# Mutating a minibinder against a TerB family protein

The target is a TerB family tellurite resistance protein from Cytophagales.

Target sequence: MKFENRDIFEQIGTLFYAIAAEQHVKPLEVAELKMLISRDWLPRNLDQTKSFVSDETHFILTTLDTLQAAETPARAAFNQFVGFYKLHPEVFTSDLTQRILDTARDITRIFRADNPLDNANLVALKALFSPENVNS

Starting minibinder: EEEEEEEEEEEEEEEEEDRKRLKRILKMILDTFEEFLDLAEKKNPKKRKKFKKRKKKVKKVKKKLKKSNPQVVAKKLNNLFIVNLKDIRELRK

All structures and changes in binding described here are computed predictions, not measurements.

## The binder opposite the target's loop

D18->L, in the binder's first helix, is predicted to be neutral. The aspartate only grazes target V53, whereas leucine rests against target T49 and K50. Nearby contacts shift too, and binder R21 loses its salt bridge to target D55, so gains and losses may cancel. The starting design remains the parent sequence, the best so far and the basis for comparison.

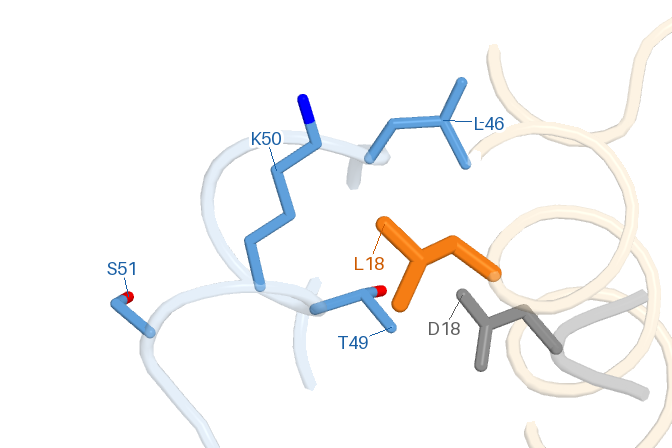
D18->L, with the old side chain in gray, the new one in orange, and target L46, T49, K50 and S51 in blue. In every panel, a dashed line is a polar contact in that particular model; only those that persist from model to model count as bonds in the text.

N78->K, in the binder's third helix, leaves predicted affinity about the same. The asparagine has no steady partner, while lysine forms a salt bridge with target D47. An ion pair may repay little more than the cost of shedding water, and the mutation is not kept.

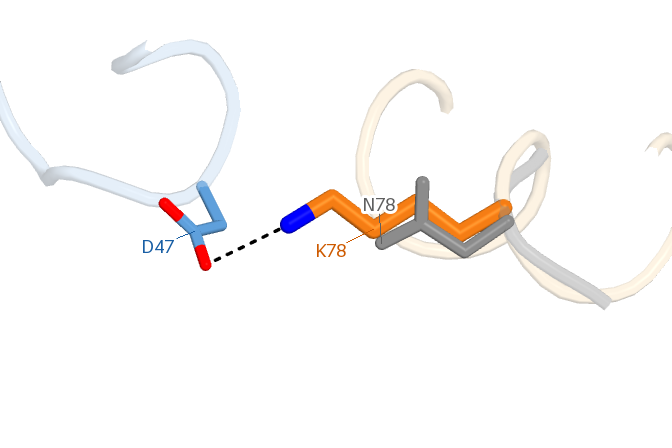
N78->K beside target D47.

## Along the target helix from P27 to R39

The candidate with F36->I in the first helix underperforms in silico. In the parent sequence, the ring lies across target L28, E32 and M35. With isoleucine, the complex cannot be modelled reliably. A smaller, branched side chain probably cannot cover these successive helical turns.

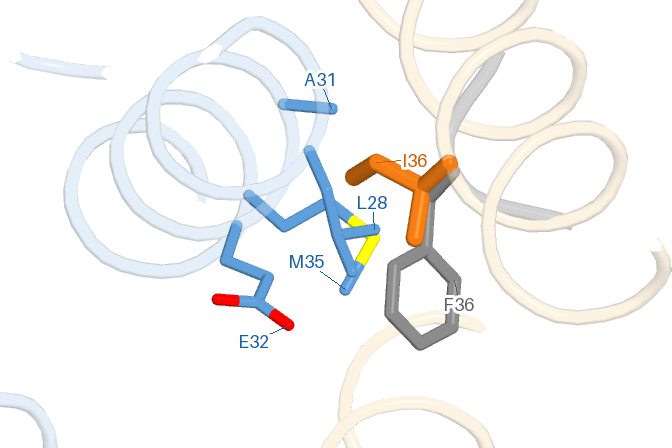
F36->I, laid onto the parent's pose, with target L28, A31, E32 and M35.

A40->F, one turn further along the binder, is predicted to weaken binding. Alanine just reaches target L28, and the candidate has no dependable binding mode. What looks like spare room may be too tight for an aromatic ring.

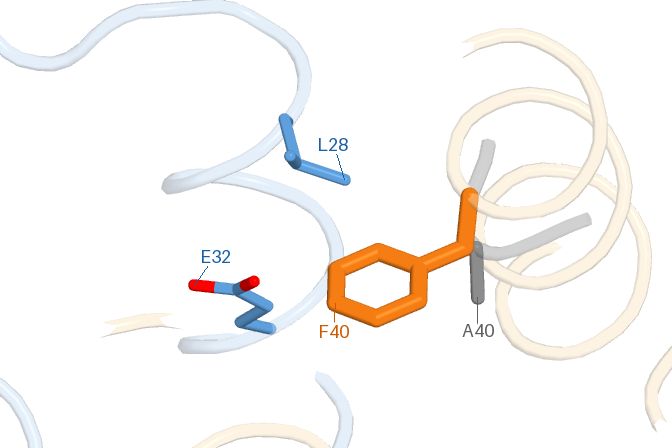
A40->F near target L28 and E32.

Predicted affinity is lower with I88->R in the third helix. Isoleucine sits against target E32, M35 and I110. Arginine could in principle pair with that glutamate, but no trustworthy placement emerges. The likely problem is a charge placed between the nonpolar methionine and isoleucine of the target.

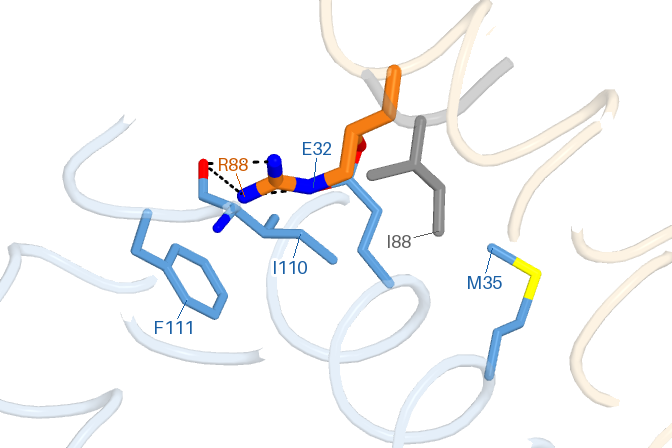
I88->R among target E32, M35, I110 and F111.

I29->F, in the first helix, is predicted to be deleterious. The isoleucine fits against target S38 and L42, and the binder's position becomes uncertain once it is replaced. Both side chains are hydrophobic, which points to size or shape as the cause.

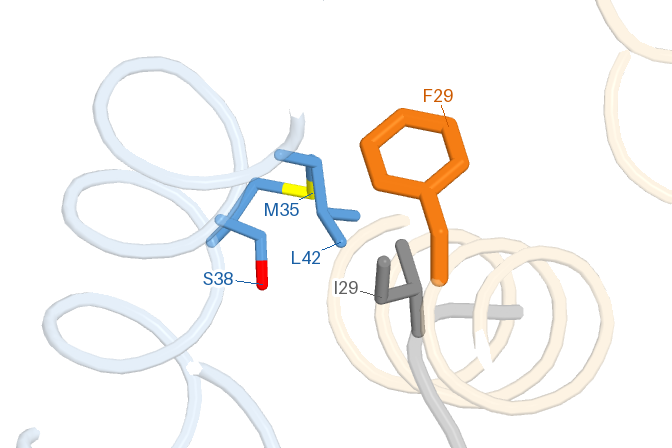
I29->F with target M35, S38 and L42.

L39->V, in the same helix, underperforms the parent sequence in silico. Leucine covers target P27 and L28 at the start of their helix. Valine has less reach and is a poorer helix former. Either could matter, though the candidate's model is too uncertain to tell.

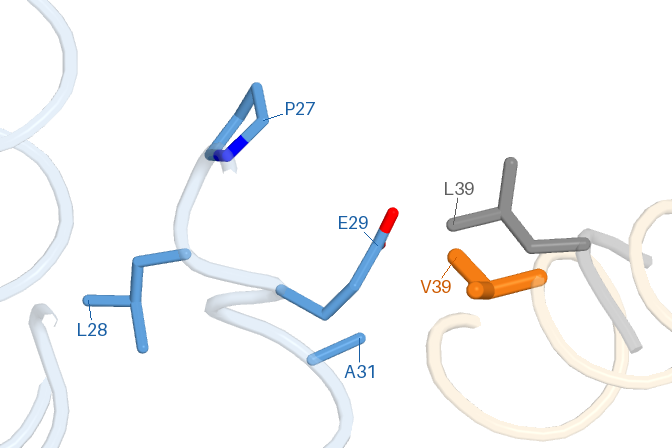
L39->V facing target P27, L28, E29 and A31.

## The binder's C-terminal end and target I110

R92->H, at the end of the third helix, is predicted to be damaging. Arginine forms salt bridges with target E29 and E32 while lying against target I110 and F111. Histidine yields no convincing complex, plausibly because a short, mostly uncharged ring cannot serve both the acidic and the nonpolar partners.

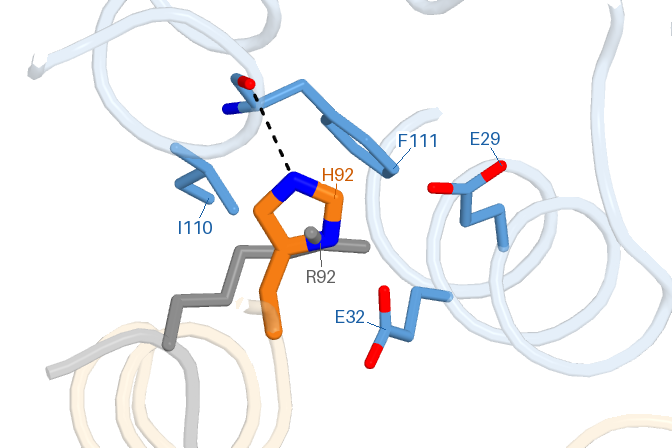
R92->H with target E29, E32, I110 and F111.

Nearby on the binder, R89->F lowers predicted affinity. The arginine only brushes target I110, yet the candidate cannot be placed with confidence. The contacts do not explain the loss. The parent sequence is still the starting design.

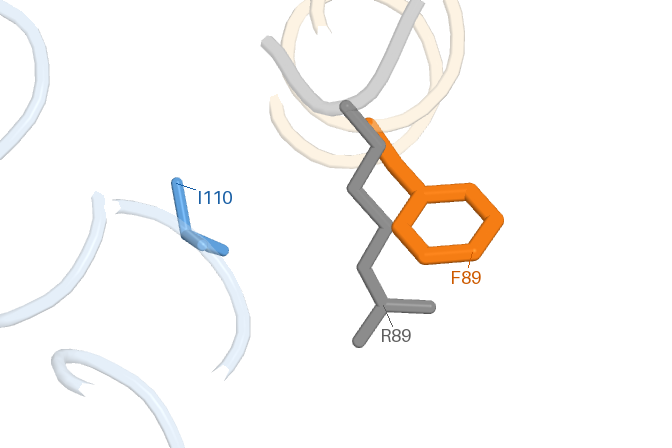
R89->F, overlaid on the parent's pose, beside target I110.

## Around target L28 and M35

N44->Y, in the loop after the binder's first helix, is predicted to be beneficial. Asparagine has no consistent target contact, and tyrosine only skims target L28. Elsewhere, binder R21 gains a hydrogen bond to the backbone of target V53, and binder I29 and F36 reach target T57 and A31, respectively. Binder E35 and R92 lose contact with target A31 and F111. The benefit may be indirect, since the tyrosine's own contact explains little. The mutation joins the parent sequence.

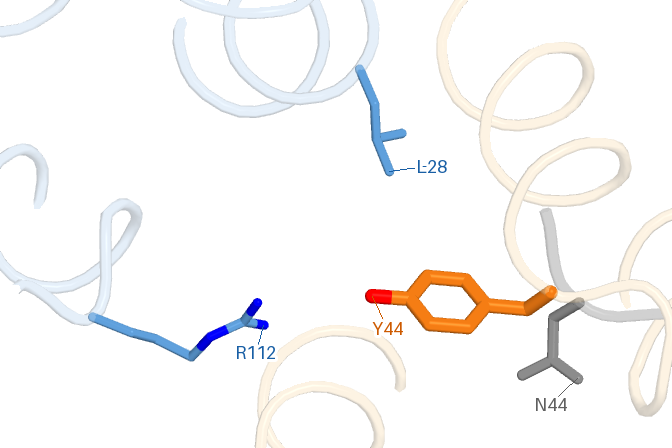
N44->Y with target L28 and R112.

The candidate adding N84->M in the third helix outperforms this new parent in silico. Both side chains touch target M35, but methionine offers a flexible, nonpolar surface in place of a polar amide, which probably suits that neighbor better. Binder I29 picks up contact with target L42, and binder E35 returns to target A31 while nearing the like charge of target D65. Binder R21 loses its links to target V53 and D55, suggesting that they are dispensable. N84->M is carried forward.

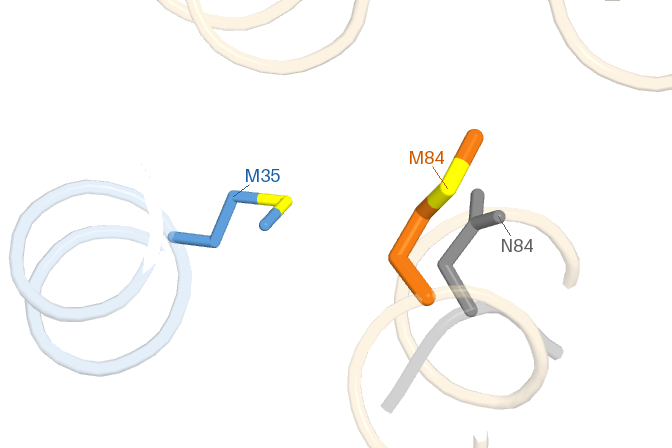
N84->M next to target M35.

## The third helix at target L46

Q71->K is predicted to be tolerated, with no clear gain. In the current parent, glutamine makes only glancing contact with target L46 and D47. Lysine settles against that leucine without forming a salt bridge to the aspartate, and the closer fit apparently adds little. It is not retained.

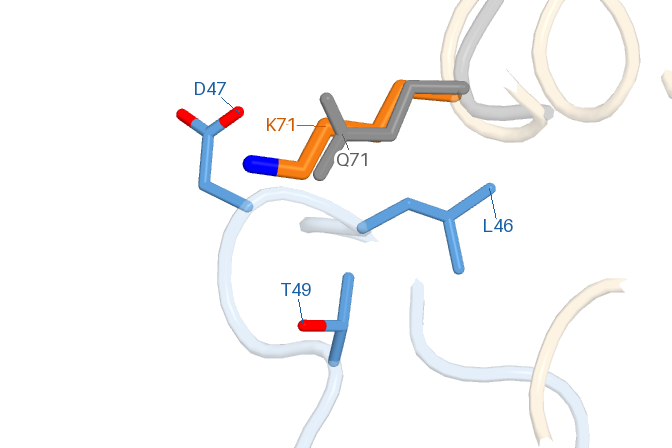
Q71->K near target L46, D47 and T49.

With A74->S, predicted affinity is essentially unchanged. Serine rests on target L46 as alanine does, so either small side chain seems to fit. Binder E35 is no longer close to target D65, with no evident benefit. The parent sequence keeps alanine.

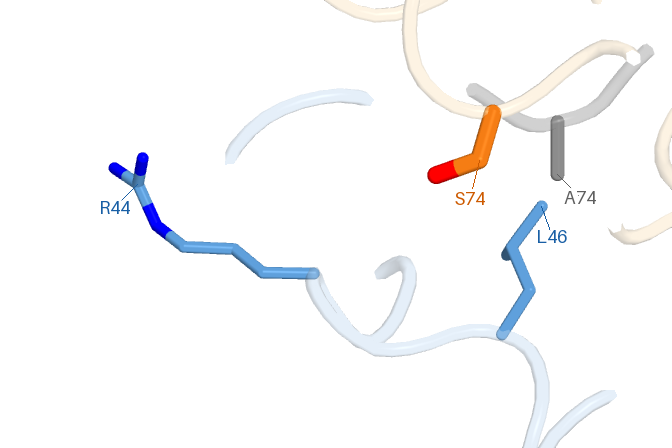
A74->S alongside target R44 and L46.

## The target helices bearing H58 and S38

M28->R, in the first helix, is predicted to strengthen binding. Methionine lies against target T57, H58 and L61. Arginine keeps contact with target H58 and L61 and extends to T62. It also hydrogen-bonds to target T62 and to the side chain and backbone of target H58, and forms a salt bridge with target D65. Binder I25 gains contact with target T57. Arginine's long stem appears to preserve the packing while its charged tip satisfies polar groups that methionine leaves unused. This candidate becomes the parent sequence.

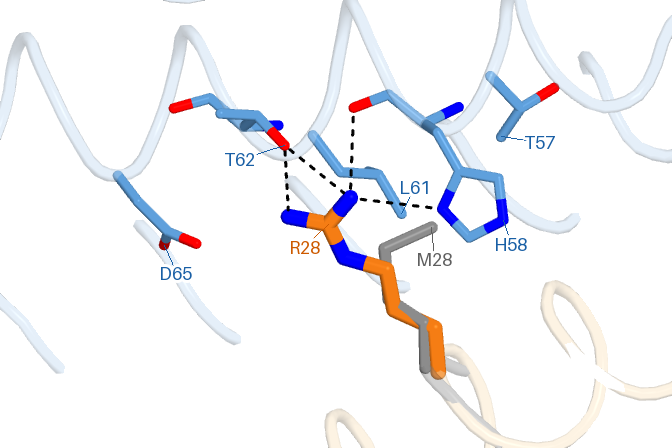
M28->R with target T57, H58, L61, T62 and D65.

F81->L, in the third helix, is predicted to be strongly deleterious. Phenylalanine spans target S38, R39 and L42. Leucine keeps target S38 and R39 but trades L42 for M35, and binder R28 loses its packing against target H58. The broad ring probably fills this surface in a way that a smaller hydrophobic group cannot, and it stays.

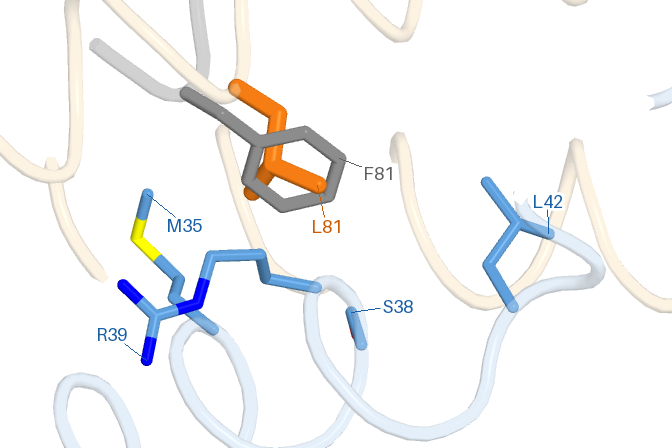
F81->L against target M35, S38, R39 and L42.

## The first helix at target T49 to F52

D18->E performs about as well as the parent sequence in silico. Aspartate lightly touches target T49, K50 and S51, and glutamate grazes only T49. With leucine also neutral, this position seems to contribute little, and it is left as it is.

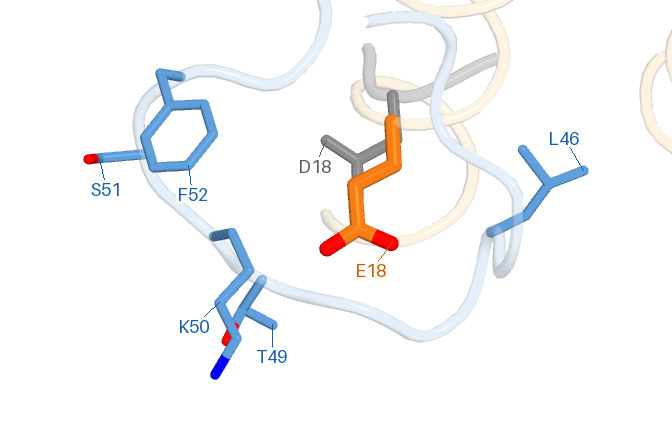
D18->E near target L46, T49, K50, S51 and F52.

Predicted affinity is far lower with L22->R. Leucine sits at the fringe of target L46 and F52. Arginine lies against target F52 and hydrogen-bonds to the backbone of target T49, an apparent local gain. However, binder I25 loses target T57 and H58, and binder R28 loses its hydrogen bond to the backbone of target H58. The loop contacts may come at the expense of more valuable ones, and the mutation is dropped.

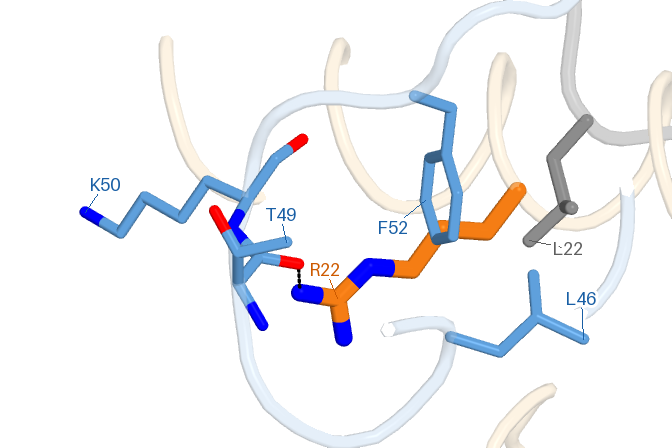
L22->R with target L46, T49, K50 and F52.

## Between target E32 and I110

I88->L is predicted to be neutral. Leucine retains isoleucine's contacts with target E32 and M35 and adds I110, while binder L85 gains target M35 and loses L36. Together with the arginine candidate, this suggests that nonpolar character matters more here than exact branching. The parent sequence is unchanged.

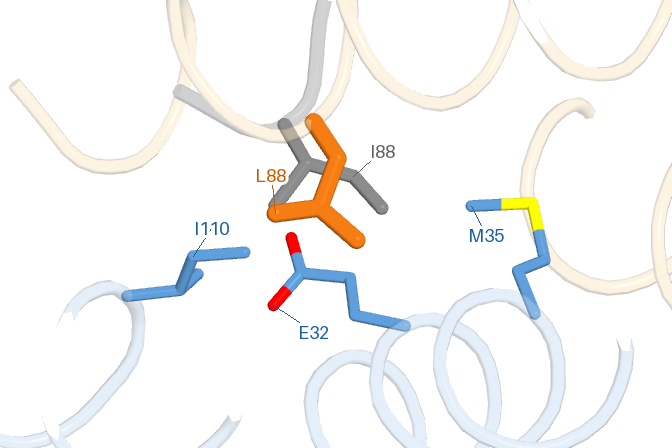
I88->L among target E32, M35 and I110.

R92->V is predicted to weaken binding severely. In this parent, arginine pairs with target E32, hydrogen-bonds to the backbone of target I110 and leans on target I110 and F111. No reliable bound arrangement is found with valine. As with histidine, the loss of length and positive charge is the likely cause, and arginine stays.

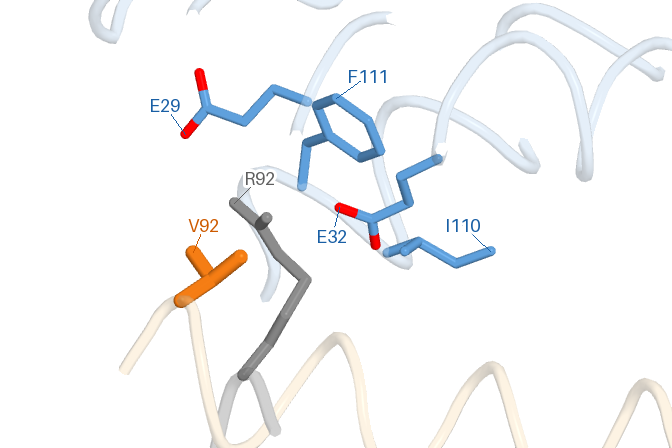
R92->V with target E29, E32, I110 and F111.

## The interface as a whole

The best design carries M28->R/N44->Y/N84->M. It far outperforms the starting design in silico, and its interface is modelled with confidence.

Final sequence: EEEEEEEEEEEEEEEEEDRKRLKRILKRILDTFEEFLDLAEKKYPKKRKKFKKRKKKVKKVKKKLKKSNPQVVAKKLNNLFIVMLKDIRELRK

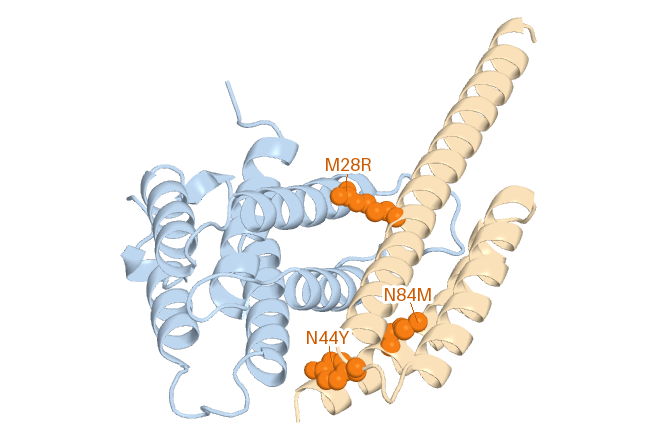
The final complex, with the target in pale blue, the binder in pale orange and the side chains changed by M28->R/N44->Y/N84->M as orange spheres.

The predictions favor a closely fitted hydrophobic face along the target from P27 to L42. Aromatic rings are preferred at binder F36, over target L28, E32 and M35, and at binder F81, over target S38, R39 and L42. Aliphatic side chains suit binder I29, L39 and I88, with leucine also accepted at 88. Methionine at binder position 84 joins F33 in covering target M35. Tyrosine is favored at binder position 44, for reasons the contacts leave unclear.

On either side of this face, the models favor long, positive side chains that both pack and pair with acids: binder R28 at target H58, T62 and D65, and binder R92 at target E32 and I110. The mutations tried at binder positions 18, 71, 74 and 78, opposite the target's loop, make little predicted difference.

In the binder, the predictions argue against shrinking F36, L39, F81 or R92, placing phenylalanine at 29, 40 or 89, and introducing arginine at 22 or 88. They favor new contacts that match the local chemistry while leaving the packing on the target's helices intact.